The target is bacterial serine acetyltransferase.

Target sequence: MKVLHRVAFNRKKRFYFWWRIANYLYKSPSSRQQRIAKIIGVNLARKYGADISIAAHIGTGMKINHYVGIVIRAECVIGDNVNIRQNTTIGRKKSTPDIGYITIGNNVDIGANSCILGDIVIGDNVTIGAMSFINKDIPANALVYSQKTTQIVIKNIESTNQH

Starting minibinder: DEDESSEELLEKIEKLLRKVPKKVVNIKNPDGSEAKKRRRENGKFILKMAKELIEENDDEDKEEIYEALKLLEKALS

All structures and binding outcomes here were predicted by computer rather than measured.

## Step 1: K28I, R39M, F45E, L71Y

K28I, R39M, F45E and L71Y versus the starting design: predicted to bind far more weakly. Originally, binder R39 hydrogen-bonded to the backbone of target Y24, F45 lay against target Y16, R20 and T60, and L71 met target L25 and I36. The variant could not be placed reliably, so no single edit could be blamed, and the start remained the current lead.

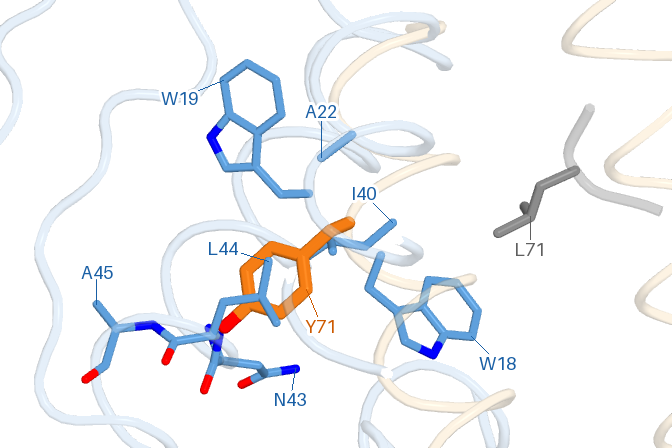
L71Y overlaid on the earlier pose near target W18, A22 and I40, with the old side chain gray, the new one orange and target residues blue. Dashes in these pictures mark polar contacts in a single prediction; the description keeps to bonds found in a majority of the models.

## Step 2: P30I, L53Q, E67Y, L72Y

P30I, L53Q, E67Y and L72Y were worth a look, because they severely impaired predicted binding. Binder L53 had covered target K13 and F17, and L72 had touched target Y24. No dependable pose emerged, but polar glutamine may have been a poor partner for the target's F17 ring.

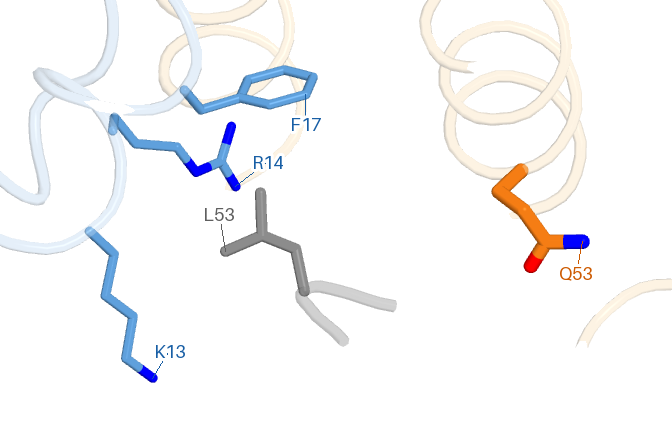
L53Q overlaid on the earlier pose beside target K13, R14 and F17.

## Step 3: P30R, I46A

With P30R and I46A, binding dropped, per the model. Binder I46 had nestled among target F17, R20, I21 and Y24, whereas P30 had no lasting contact. Alanine probably left that largely hydrophobic patch underfilled, although the variant's placement was uncertain.

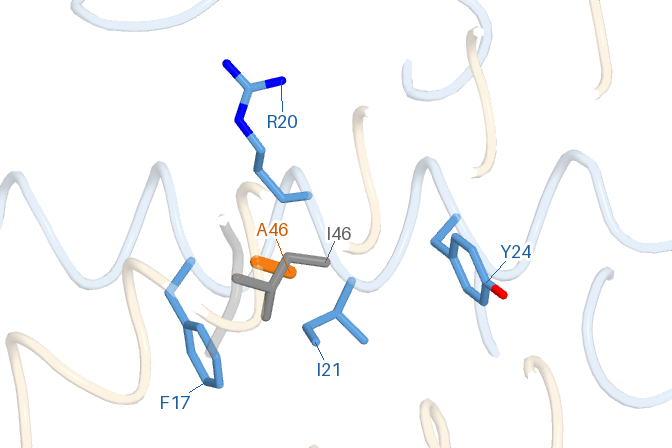
I46A among target F17, R20, I21 and Y24.

## Step 4: P21L, K28M

The complex bearing P21L and K28M was likely far looser than with the current lead. Neither binder residue had consistently touched the target, and the new pose was unreliable, so contacts did not explain the loss.

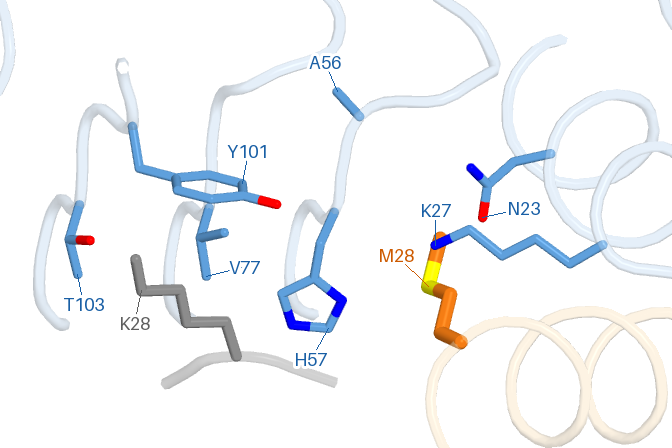
K28M overlaid on the earlier pose near target K27, H57 and V77.

## Step 5: D31Y, A50V, L53I, E60N

D31Y, A50V, L53I and E60N versus the current lead: much weaker in the prediction. Binder A50 and L53 had rested on target F17, and E60 had formed a salt bridge with target R14. Beta-branched residues in the helix or the lost charge could have hurt, but there was no trustworthy pose to check.

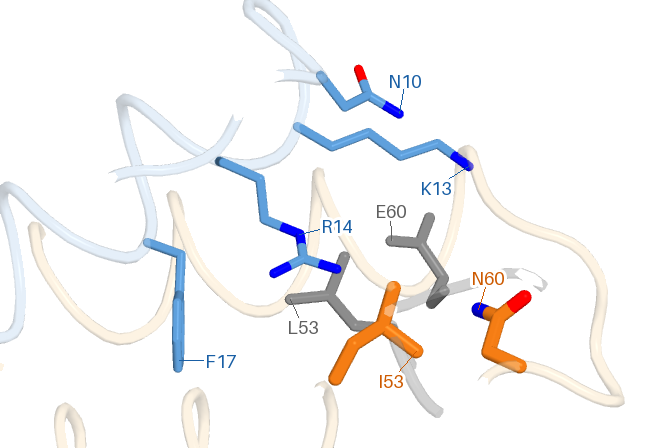
L53I and E60N overlaid on the earlier pose by target K13, R14 and F17.

## Step 6: R39F, A75R

R39F and A75R were notable for sharply reducing modelled binding. Both binder positions had contacted target Y24, and the variant found no convincing fit. Phenylalanine cannot supply arginine's side-chain hydrogen bond, and arginine may have crowded the space alanine had occupied.

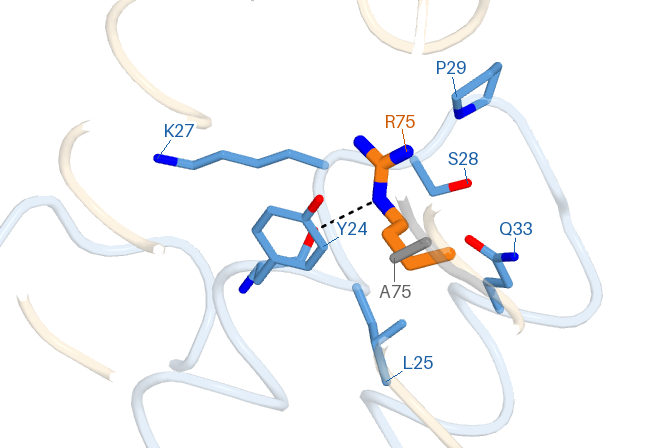
A75R near target Y24, L25 and Q33.

## Step 7: R38Y, F45E

With R38Y and F45E, binding rose greatly, per the model. Binder position 38 made no persistent contact before or after. Binder E45 kept phenylalanine's contact with target T60 and added hydrogen bonds to target Y16 and the G61 backbone, suggesting that this polar edge suited a hydrogen-bond acceptor.

Elsewhere, binder I27 reached target V77 and N57 hydrogen-bonded to target N10, while E60 lost its bridge to target R14. Both edits were carried forward in the current lead. F45E had also appeared in step 1, so its companions evidently mattered.

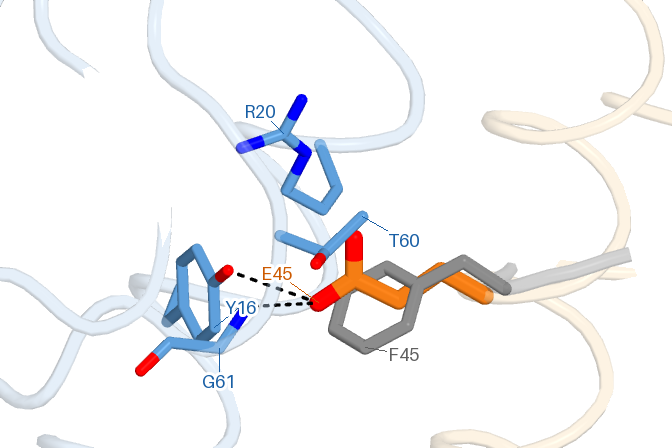
F45E with target Y16, R20, T60 and G61.

## Step 8: R39L, E64S

The complex carrying R39L and E64S was likely much looser than with the current lead. Binder R39 had leaned on target Y24, while E64 had bridged target R14 and K47 and hydrogen-bonded to target W18. The new pose was uncertain, but short, neutral serine was unlikely to sustain that network.

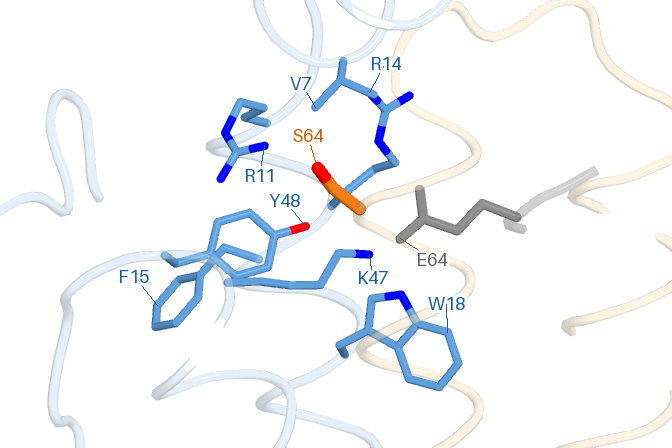
E64S overlaid on the earlier pose near target R14, W18 and K47.

## Step 9: E45R, E60G

E45R and E60G versus the current lead: far weaker computed binding. In a shifted pose, binder R45 hydrogen-bonded to target T60 but gave up the bonds to target Y16 and G61, and brought its positive charge close to target R20. Binder E60's salt bridge to target R6 also vanished, although binder E63 picked one up. Charge repulsion plausibly contributed.

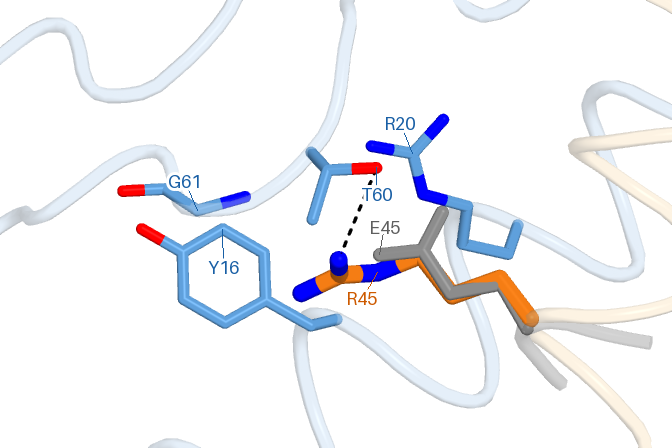
E45R beside target Y16, R20, T60 and G61.

## Step 10: K37R, E45R, E64R, A75L

K37R, E45R, E64R and A75L merited attention because predicted binding suffered badly. Binder R45 again sat near target R20, and R64 approached target K47, replacing salt bridges with likely repulsion. The pose moved, and binder L75 met target Y24 without alanine's backbone hydrogen bonds to target R32 and Q33.

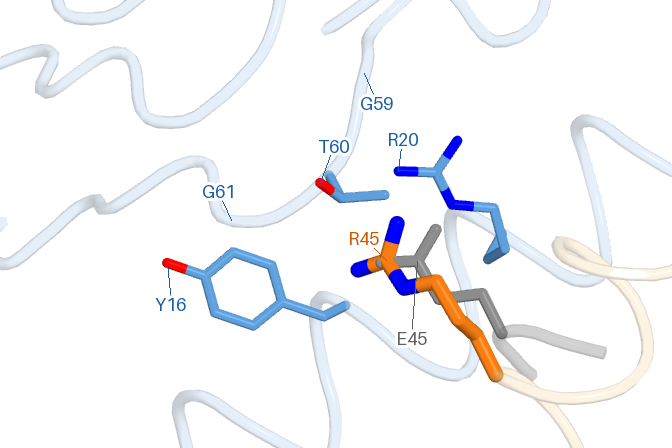
E45R near target Y16, R20 and T60.

## Step 11: P30G, E45D, E64N, L76F

When P30G, E45D, E64N and L76F were tried, modelled binding fell steeply. Binder D45 preserved glutamate's hydrogen bonds, and F76 still touched target Y24. Binder N64, however, left target R14, W18 and K47 for target R6 as the pose shifted. That made E64N the likeliest cause, though it was not tested alone.

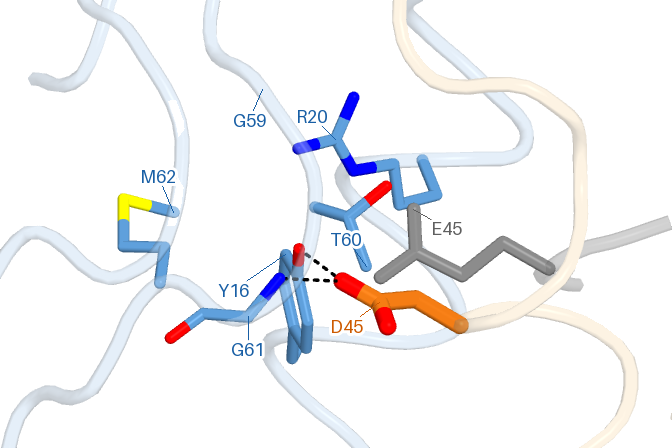
E45D with target Y16, R20, T60 and G61.

## Step 12: N29L, E45K, A50L, I65L

With N29L, E45K, A50L and I65L, the complex was expected to be far looser than with the current lead. No reliable arrangement was found. Lysine could not accept the hydrogen bonds binder E45 had made, and leucine may have been too large where binder A50 had met target F17.

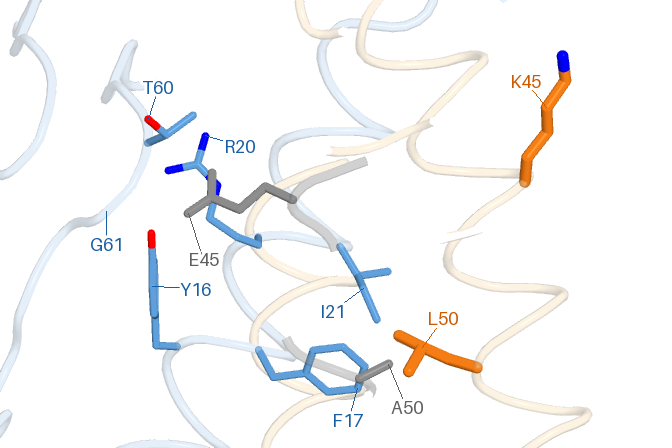
E45K and A50L overlaid on the earlier pose by target Y16, F17 and R20.

## Step 13: V20Y, R39D, I46H, I65W

V20Y, R39D, I46H and I65W versus the current lead: predicted to be much weaker. Binder I46 had sat against target R20, I21 and Y24, with binder R39 also on that tyrosine. Polar histidine and bulky tryptophan may have disrupted the hydrophobic packing, but the variant's position was unresolved.

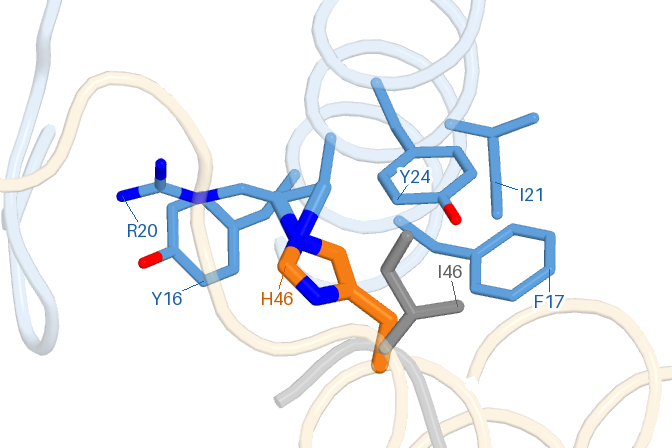
I46H among target F17, R20, I21 and Y24.

## Step 14: M49F, L76Q

M49F and L76Q were worth examining, because they greatly weakened computed binding. Binder F49 kept methionine's contacts with target Y16 and F17 but lost target R20, while Q76 traded packing for a hydrogen bond to target Y24. The binder shifted, separating its A50 from target F17 and breaking the bond from its E45 to target Y16. The rigid ring may have fitted poorly.

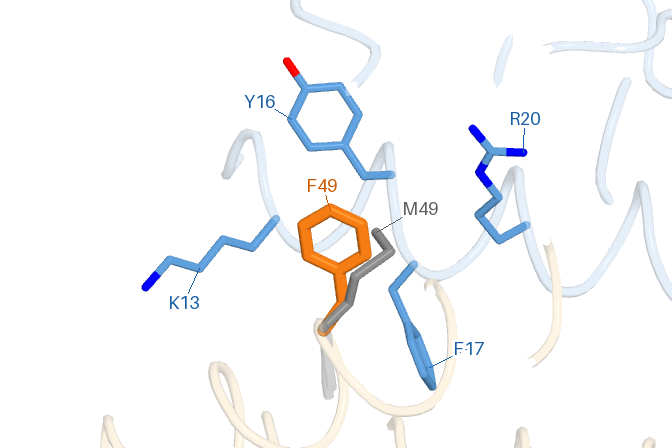
M49F beside target K13, Y16, F17 and R20.

## Step 15: K37L, I46V, M49L, E60D

With K37L, I46V, M49L and E60D, binding held about steady, per the model. Binder V46 touched target F17, R20 and I21, and L49 touched target Y16 and F17, so aliphatic packing survived. Binder D60 lacked the bridge to target R6, but L37 reached target K27 and E52 paired with target K13. Gains and losses perhaps cancelled, and the edits were not kept.

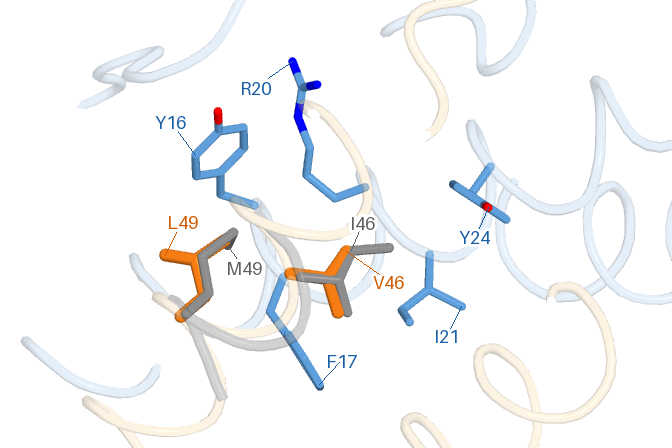
I46V and M49L against target Y16, F17, R20 and I21.

## Step 16: N42Q, M49L, D61V, A68G

The complex bearing N42Q, M49L, D61V and A68G was likely tighter than with the current lead, according to the model. Binder N42 had only grazed the target, whereas the longer glutamine lay against target R20 and Y24. Binder L49 contacted target K13, Y16 and F17. V61 exchanged a salt bridge with target R6 for packing against target R14, and binder G68 only brushed the rings alanine had touched.

In the adjusted pose, binder E45 formed a salt bridge with target R20, and E52 with target K13. Better packing and charge pairing may both have helped. All four edits joined the current lead.

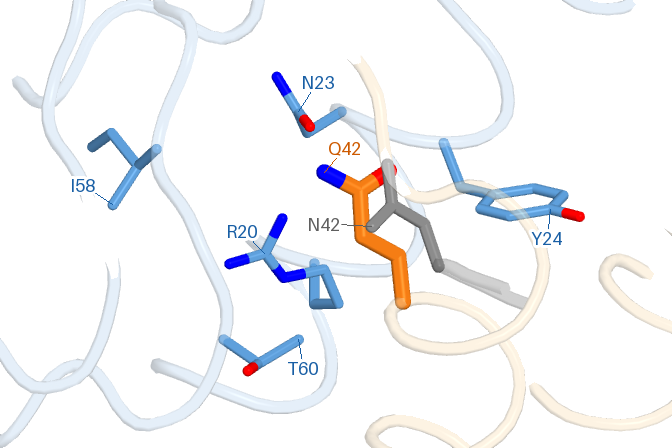
N42Q near target R20, Y24 and T60.

## Step 17: E52Q, I65L

E52Q and I65L versus the current lead: far weaker, as modelled. Binder Q52 lost the salt bridge to target K13, and position 65 moved from target F17 to target F9, R14 and W18 in a different pose. Either the missing charge or the altered branching could have displaced the binder.

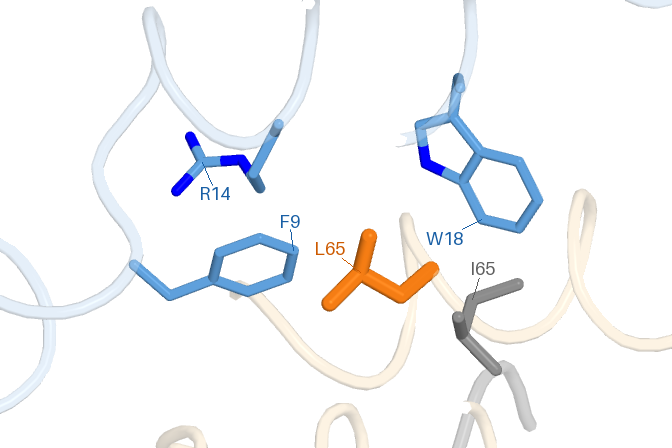
I65L near target F9, R14 and W18, with the old binder overlaid on the new pose.

## Step 18: Q42N, E45Y

Q42N and E45Y were instructive, because they left predicted binding about the same. Binder N42 retained only target Y24. Binder Y45 lost the salt bridge and the bond to target Y16, yet lay against target R20 and T60 and still hydrogen-bonded to the target's G61 backbone. Negative charge therefore seemed dispensable here. Neither edit was kept.

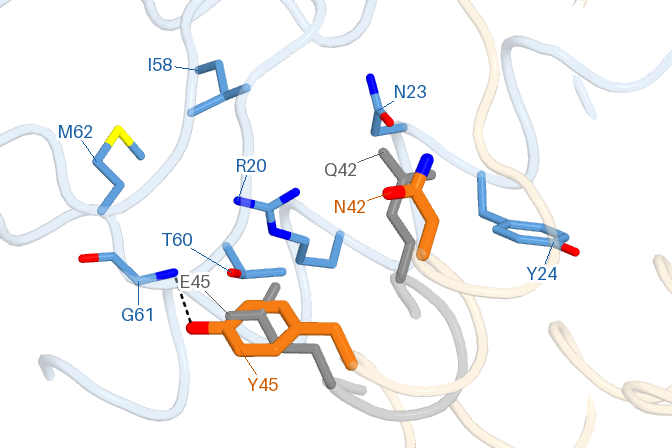
E45Y and Q42N with target R20, Y24, T60 and G61.

## Step 19: E67M, L71I, L72M, K74R

After E67M, L71I, L72M and K74R, modelled binding stayed roughly level. Binder position 71 switched from target I21, L25 and I36 to target W18, while M72 covered target I21 and Y24. Binder R74 avoided lysine's close approach to target R32, and position 67 stayed marginal. This region appeared to tolerate similar side chains, but the current lead was unchanged.

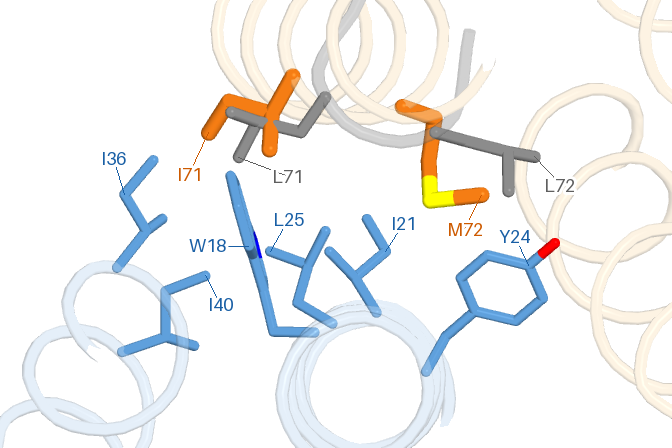
L71I and L72M near target W18, I21, Y24 and L25.

## The best design and what the predictions favor

The best design came from step 16 and was predicted to bind far better than the start. It carried R38Y, N42Q, F45E, M49L, D61V and A68G.

Final sequence: DEDESSEELLEKIEKLLRKVPKKVVNIKNPDGSEAKKYRREQGKEILKLAKELIEENDDEVKEEIYEGLKLLEKALS

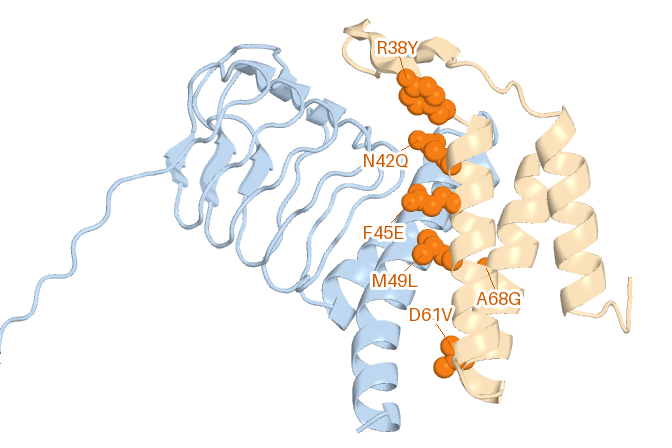
The final complex, with the target pale blue, the binder pale orange and side chains that differ from the start as orange spheres.

The predictions favor a mostly aliphatic binder face over target Y16, F17, I21 and Y24. That means isoleucine or valine at binder position 46, leucine or methionine at 49 and 72, alanine at 50, leucine at 53 and leucine or isoleucine at 71. Binder R39 and Q42 add contacts around target Y24.

Around that core, they favor glutamate at binder 52 for target K13, and at 64 for target R14 and W18. Binder 45 appears to suit glutamate or tyrosine reaching the target's G61 backbone, although that bond did not rescue the aspartate variant.

They disfavor positive charge at binder 45 or 64, loss of the acids at 52 or 64, and polar, oversized or undersized replacements at 46, 49, 50 and 53. Since every step combined edits, each of these preferences remains an inference.